The target was a bacterial SCP orthologue domain-containing protein from Bifidobacterium.

Target sequence: MASILSKDLPEGESALARWRDAATAGDDVDALPRRTWAMATRYALYLMERRAPGEGVEVRVAPWGAIKILEGPASDPHNLTPPDVIELEPDVWLRLVCGITTWDEERDAGHISAVGERDDLSDLLPLV

Starting nanobody, numbered sequentially like the target: EVQLVESGGGLVQAGGSLRLSCVASGIDISEYTFAWYRQPPGNERDWVATIQSDIPMYADSVKGRFTVSRDNAKNTLYLQMNSLEPEDTATYYCWDTYDDIWGQGTLVTVSS

Modelled complex:
């Protein structure tokens, strides 16, 4: 189950670039179309999933999507431990992905909800 | 052609429970991202929950009370709503977030 369909990868890449260009230029990113936000978010999730494949950590960026990344306890009939979960708003996610802010900055600002041992993705960011 | 049909709404007393269903046709729900939104009377639609594959996401206002799930064999999404409050009164919509397709909605009324 992918965050973005293969046929839509070019739209996703374009949306992320458009979001990044607007944010970097100091433009009002909130004025960007809802679909641009959705496709940029989905594409960024796709990039992260490819960079750090696995099923150990859920990265959730509601309302648009989620992925599983990093090695960890697999779904296993003998394993009752819930997954590690990281939750971010789309604006926080896209700032991190584009390198506009750092993991520490967003965490210190209270923008990152993390449950579990693998609660720091700074070594995987930025993605673009 | 994709269609989404919600059902299961009704009148329930505060503290009660309801289970909403969203039957999908024209797509395989296991491959897409679906959301529940609600529109309180006289207000805009608010996000309630999203499910992508087996990963659920919830608005803060419903965490711990609502559970989103799916039955792939029936191509059906569910929203289990427990500990209902009068502020949960709304028309609830199923939404294919990827194709931007909405159902017609099912009304939930929670009386005090």
């Amino acid at each position: 189950m992918a965050s973005i369909l293969s046929k839509d990868l070019p739209e996703g890449e374009s949306a992320l670039a458009r979001w990044r260009d607007a944010a970097t230029a100091g433009d009002d990113v909130d004025a960007l179309p809802r679909r641009t936000w959705a496709m940029a978010t989905r594409y960024a999730l796709y990039l992260m999933e490819r960079r750090a494949p696995g099923e150990g950590v859920e990265v959730r960026v509601a309302p648009w999507g989620a992925i599983k990344i990093l090695e960890g306890p697999a779904s296993d009939p003998h394993n009752l431990t819930p997954p590690d979960v990281i939750e971010l708003e789309p604006d926080v996610w896209l700032r991190l992905v584009c390198g506009i802010t750092t993991w520490d900055e967003e965490r210190d600002a209270g923008h990152i909800s993390a449950v579990g041992e693998r609660d720091d993705l700074s070594d995987l960011l930025p993605l673009v | 052609e994709v269609q989404l049909v919600e059902s299961g709404g009704g009148l329930v007393q505060a503290g009660g429970s309801l289970r909403l269903s969203c039957v999908a046709s024209g797509i395989d729900i296991s491959e897409y991202t679906f959301a529940w939104y609600r529109q309180p009377p006289g207000n805009e639609r608010d996000w309630v929950a999203t499910i992508q594959s087996d990963i659920p996401m919830y608005a803060d206002s419903v965490k711990g009370r609502f559970t989103v799930s799916r039955d792939n064999a029936k191509n059906t999404l569910y929203l289990q709503m427990n500990s209902l409050e009068p502020e949960d009164t709304a028309t609830y919509y199923c939404w294919d977030t990827y194709d931007d397709i909405w159902g017609q909605g099912t009304l939930v009324t929670v009386s005090s």

All structures and changes in binding described here came from computation, not experiment.

## Design 1: P56L

P56L, in the nanobody's CDR2, was computed to be neutral relative to the starting design, which remained the incumbent. Pro56 had made a backbone hydrogen bond to target Arg60, whereas leucine only grazed that residue. Binder Thr50 also lost a hydrogen bond while binder Gln52 gained one, so small shifts may have cancelled out.

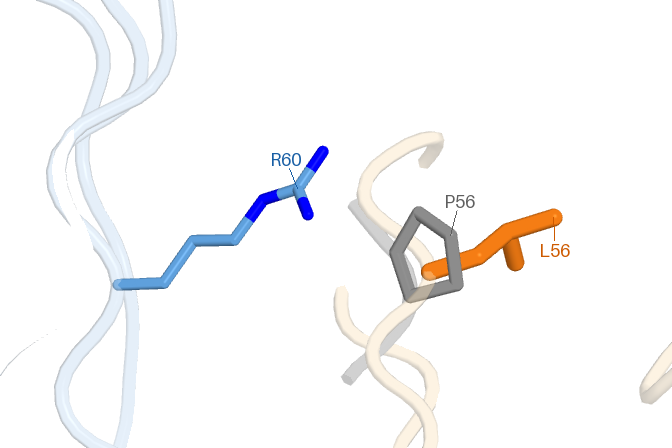
P56L is shown beside target Arg60, with the old side chain gray, the new one orange and target residues blue. Throughout, dashed lines are the polar contacts of just the one model drawn; the discussion ignores those that don't recur across predictions.

## Design 2: Y32E

The CDR1 mutation Y32E made no appreciable computed difference and was not kept. Tyrosine had rested against target Leu5, while glutamate barely reached target Met1. The aromatic contact therefore appeared dispensable.

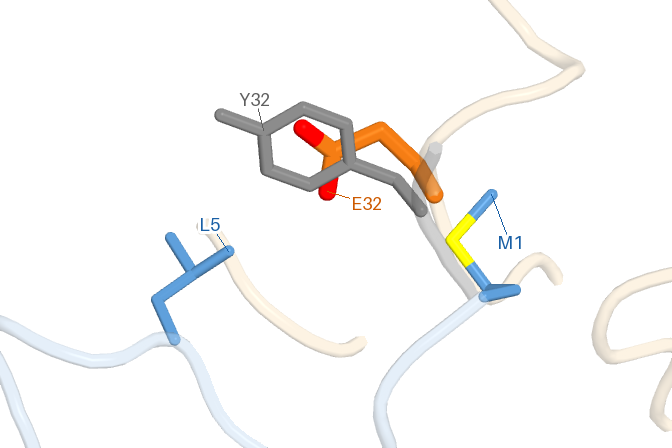
Y32E is shown with target Met1 and Leu5.

## Design 3: I55L+T97S

Together, I55L+T97S were computed to be unfavorable. In CDR2, Ile55 had packed against target Glu58, Arg60, Ala66, Ile67 and Lys68. Leucine dropped the Arg60 contact, and neighboring Asp54 lost its salt bridge to target Lys68. In CDR3, Ser97 preserved both of threonine's hydrogen bonds to target Arg42. This pointed toward the altered branching at 55, although the mutations were not separated.

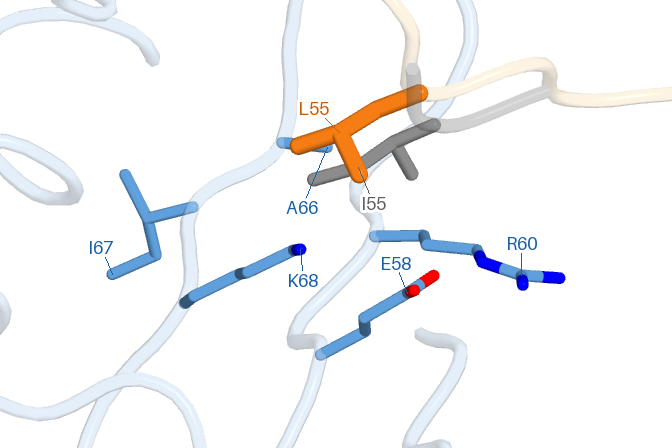
I55L is shown among target Glu58, Arg60, Ala66, Ile67 and Lys68.

## Design 4: T50K+I55L

T50K+I55L was computed to be strongly unfavorable. The complex could not be modelled with confidence, leaving the new contacts unknown. Thr50, in CDR2, had hydrogen-bonded to the backbone of target Pro63. A long, charged lysine might not have fitted there, but its effect could not be separated from that of Leu55.

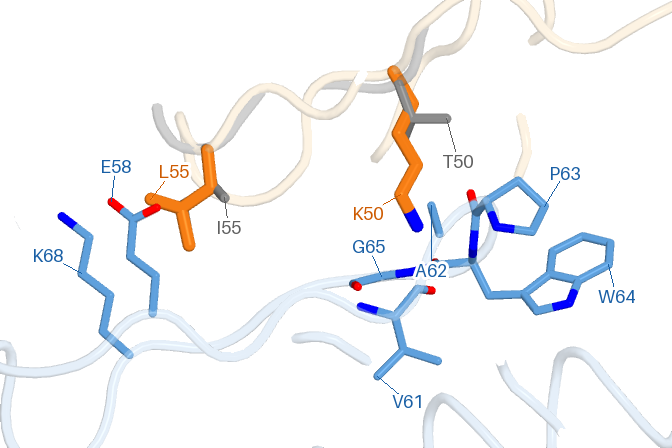
T50K+I55L is overlaid on the earlier design's pose, near target Glu58, Pro63, Trp64 and Lys68.

## Design 5: T50S+I55S

The serine pair T50S+I55S was also computed to be highly unfavorable. Ser50 retained the bond to target Pro63, but Ser55 exchanged all of isoleucine's packing for a hydrogen bond to target Glu58. Binder Gln52 and Thr97 also lost contacts. The likeliest reading was that a small polar group could not replace hydrophobic bulk on the target's strands, though Ser50 may have contributed.

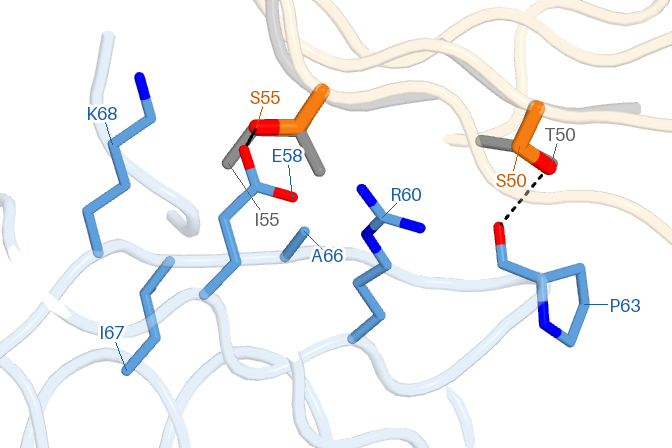
T50S+I55S is shown with target Glu58, Arg60, Pro63, Ala66, Ile67 and Lys68.

## Design 6: M57W

For M57W, in CDR2, the computed effect was strongly unfavorable. Tryptophan touched the same target residues as methionine: Arg60, Ala62, Gly65 and Ala66. However, binder Trp47 and Thr50 lost their contacts with target Pro63, and the Asp54 salt bridge disappeared. The rigid ring seemed to fit only by displacing its neighbors.

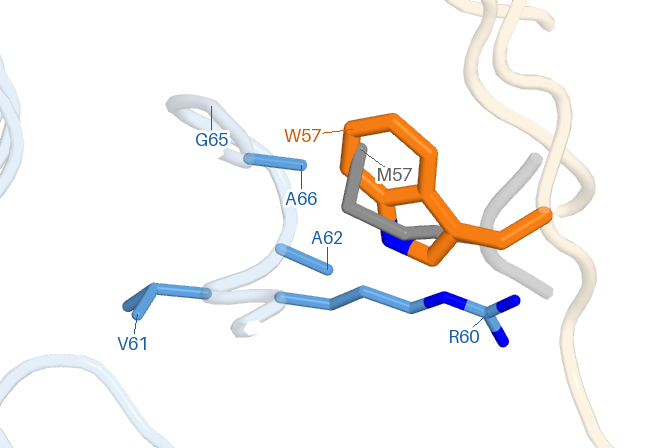
M57W is shown against target Arg60, Ala62, Gly65 and Ala66.

## Design 7: T33R

T33R was computed to be unfavorable. This CDR1 threonine had only brushed target Trp64. Arginine formed hydrogen bonds to the backbone of target Ala2 and Ser3, but brought its positive charge close to target Arg42. Repulsion plausibly outweighed the new bonds.

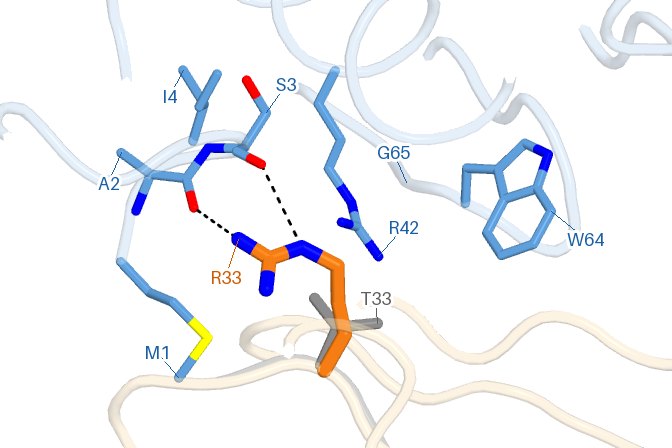
T33R is shown near target Ala2, Ser3, Arg42 and Trp64.

## Design 8: Y98W

Y98W, in CDR3, was computed to change little and was set aside. Tyrosine had packed against target Leu5, Asp8 and Arg42, hydrogen-bonding to Asp8 and the Leu5 backbone. Tryptophan lost those bonds but lay along Ser3, Ile4, Leu5 and Arg42. Broader packing may have compensated, suggesting that the tyrosine hydroxyl was not essential.

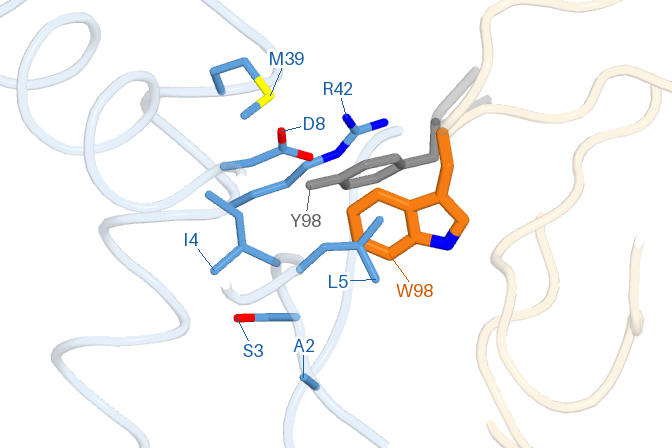
Y98W is shown with target Ser3, Ile4, Leu5, Asp8 and Arg42.

## Design 9: Q52W

A large unfavorable effect was computed for Q52W. Glutamine, in CDR2, had packed against target Gly65 and Ala66 and hydrogen-bonded to the Ala66 backbone. Tryptophan kept a bond there, but its packing moved to target Met1, Ala2 and Ser3. The ring was probably too bulky for glutamine's place, and contact with the N-terminus appeared a poor substitute.

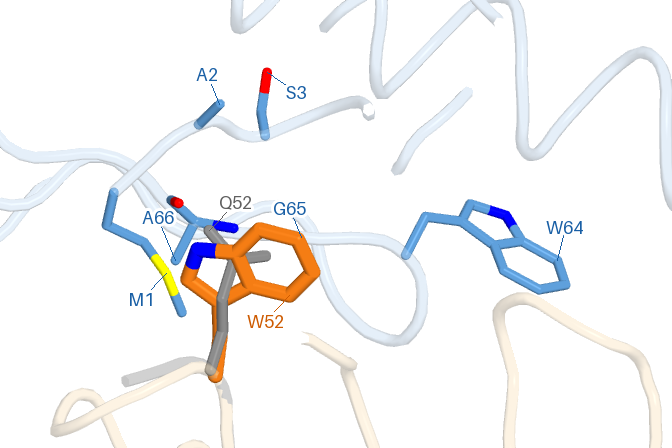
Q52W is shown with target Met1, Ala2, Ser3, Gly65 and Ala66.

## Design 10: M57L

M57L was computed to be unfavorable. Leucine retained methionine's contacts with target Arg60 and Ala62 but missed Gly65 and Ala66, and binder Gln52 also lost contact with Gly65. Taken with the tryptophan result, this suggested that the site needed methionine's slender, flexible reach as well as its hydrophobicity.

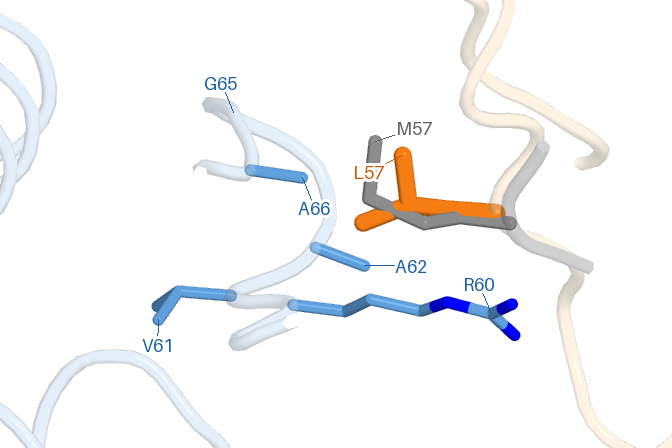
M57L is shown against target Arg60, Ala62, Gly65 and Ala66.

## Design 11: S53G+Y98F

S53G+Y98F was computed to be favorable and became the incumbent. In CDR2, glycine largely gave up serine's contact with target Met1. Phe98 packed against target Ser3 and Leu5, without tyrosine's hydrogen bonds or its Asp8 and Arg42 contacts. Binder Thr97 lost one bond to Arg42. These mostly diminished contacts did not explain the gain, and neither mutation could be credited alone.

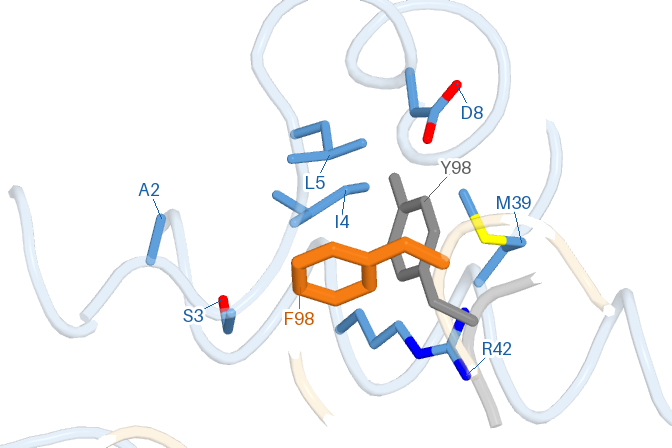
Y98F is shown with target Ser3, Leu5, Asp8 and Arg42.

## Design 12: T33I+Q52Y

Against the new incumbent, T33I+Q52Y was computed to be strongly unfavorable. Ile33, like threonine, made only glancing contacts. Tyr52 still touched target Ala66 but lost glutamine's hydrogen bond to it, bonding instead to the backbone of target Ala2 and Ser3. Added CDR3 contacts with target Arg34 and Arg42 did not rescue the design. The resemblance to Q52W implicated the aromatic ring, without clearing Ile33.

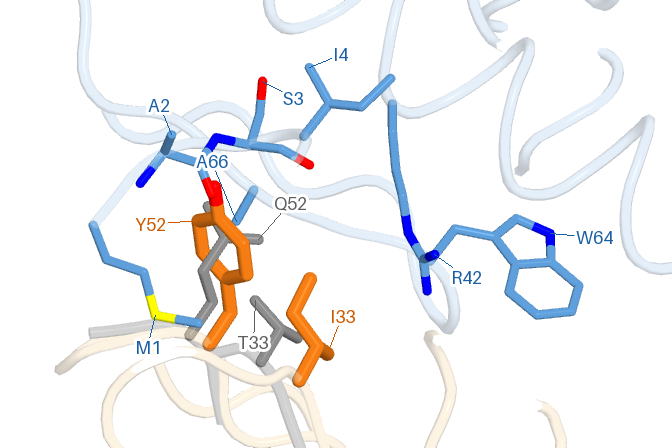
T33I+Q52Y is shown with target Met1, Ala2, Ser3, Arg42, Trp64 and Ala66.

## Design 13: G53D+P56I

The computed effect of G53D+P56I was negligible, so the incumbent stood. Asp53 restored packing against target Met1, while Ile56 merely skimmed target Arg60, as proline had in this incumbent. Both CDR2 positions seemed tolerant, although opposing effects could not be excluded.

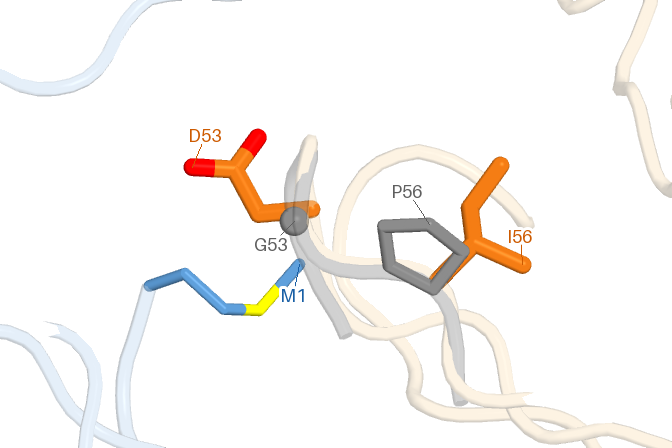
G53D+P56I is shown with target Met1.

## Design 14: I55A+P56V

I55A+P56V was computed to be unfavorable. Isoleucine's packing against target Glu58, Arg60, Ala66 and Lys68 shrank to faint alanine contacts with Glu58 and Ala66. Val56 remained as marginal as proline, and binder Thr97 regained a bond to target Arg42. Since position 56 had tolerated other substitutions, the missing bulk at 55 was the more probable cause.

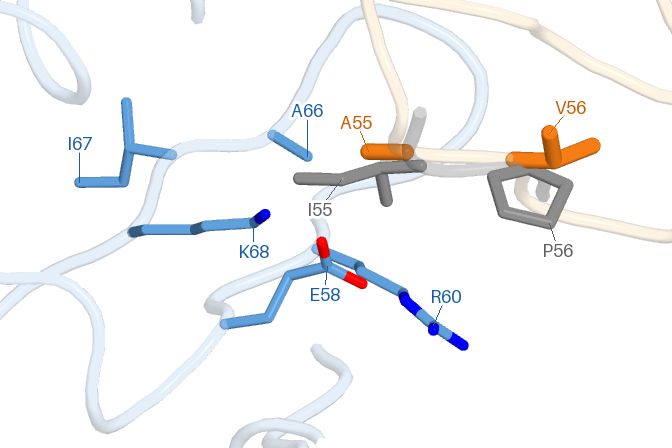
I55A+P56V is shown with target Glu58, Arg60, Ala66, Ile67 and Lys68.

## Design 15: Y32I+Q52Y

Combining Y32I+Q52Y was computed to be highly unfavorable. Position 32 swapped a faint contact with target Leu5 for one with Met1. Tyr52 packed against target Met1, Ser3, Gly65 and Ala66, but traded the Ala66 hydrogen bond for one to the Ser3 backbone. CDR3 gained contacts with target Arg35 and Arg42. Every aromatic tried at 52 had now accompanied a large predicted loss, making Tyr52 the main suspect.

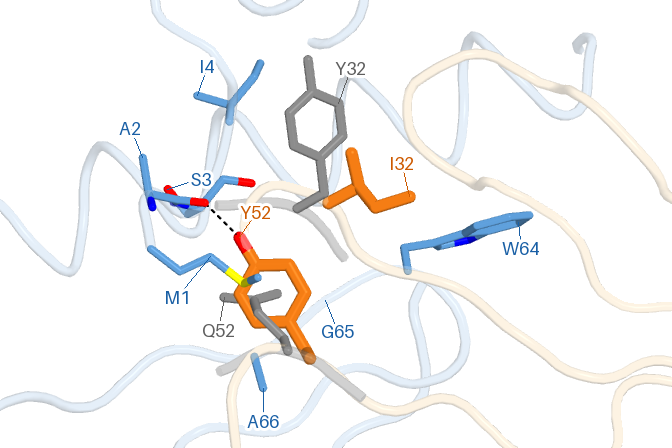
Y32I+Q52Y is shown with target Met1, Ser3, Gly65 and Ala66.

## Design 16: W95I

W95I was computed to be favorable and was carried into a new incumbent. This CDR3 tryptophan had packed against target Arg34 and Trp64, whereas isoleucine made no consistent target contact. Meanwhile, binder Phe98 gained packing against target Arg42. Removing the large ring may have let CDR3 settle better, but the contacts alone did not establish the cause.

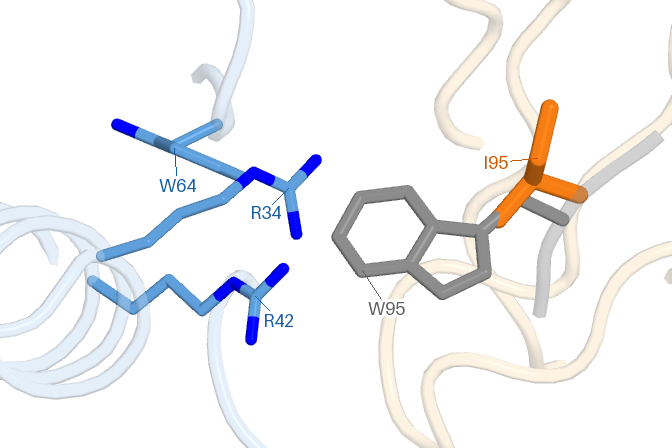
W95I is shown near target Arg34, Arg42 and Trp64.

## Design 17: P56K

P56K was computed to be neutral and was not adopted. Lysine barely touched target Arg60, losing the backbone hydrogen bond that proline made in this incumbent. Binder Ile55 also lost its Arg60 contact, while binder Gln52 gained a bond to the backbone of target Met1. As with leucine, the side chain at 56 seemed to matter little.

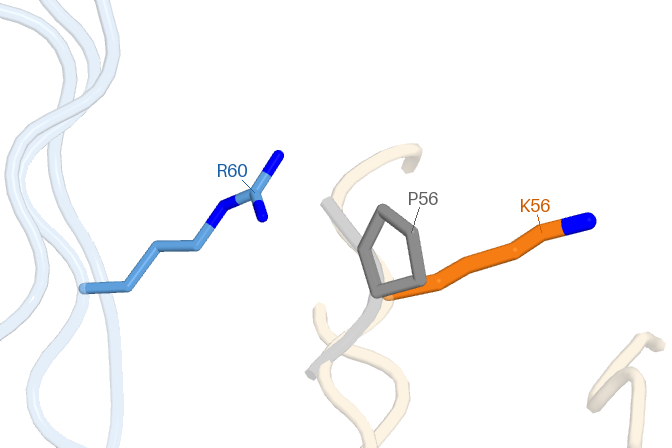
P56K is shown beside target Arg60.

## The resulting nanobody

The best design was Design 16, carrying S53G+W95I+Y98F. Its complex was modelled with confidence, and it was computed to be much more favorable than the start.

Final sequence: EVQLVESGGGLVQAGGSLRLSCVASGIDISEYTFAWYRQPPGNERDWVATIQGDIPMYADSVKGRFTVSRDNAKNTLYLQMNSLEPEDTATYYCIDTFDDIWGQGTLVTVSS

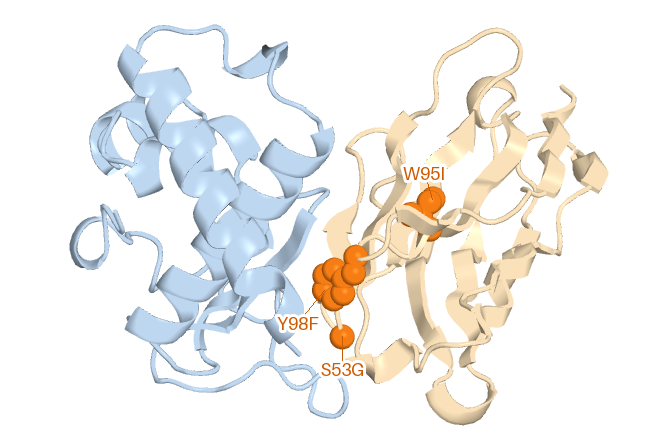
The whole final complex is shown with the target pale blue, the binder pale orange and side chains that differ from the start as orange spheres.

## What the predictions favored

The predictions favored preserving CDR2's fit against the target surface from Glu58 to Lys68. That meant a slender, flexible methionine at binder position 57, a compact, polar glutamine at 52 bonding to the target Ala66 backbone, and apparently a branched, hydrophobic isoleucine at 55, although that position was never changed alone. Around them, binder Thr50 bonded to target Pro63, and framework Trp47 packed against target Ala62 and Pro63. Salt bridges joined binder Asp54 to target Lys68 and binder Lys63 to target Glu87, while binder Tyr37 hydrogen-bonded to target Arg34. These supporting contacts were not tested individually.

In CDR3, the predictions favored isoleucine over tryptophan at 95. The best model placed an aromatic ring at 98 against target Ser3, Leu5 and Arg42, with the Thr97 backbone bonded to Arg42. Phe98 had improved the prediction only in combination with Gly53. Binder positions 32 and 56 appeared permissive.

The predictions argued against aromatics at 52, leucine or tryptophan at 57, and a positive charge at 33 near target Arg42. Less directly, they disfavored small residues or leucine at 55 and lysine at 50. Extra contacts with the target's N-terminus never compensated for disturbing the CDR2 core.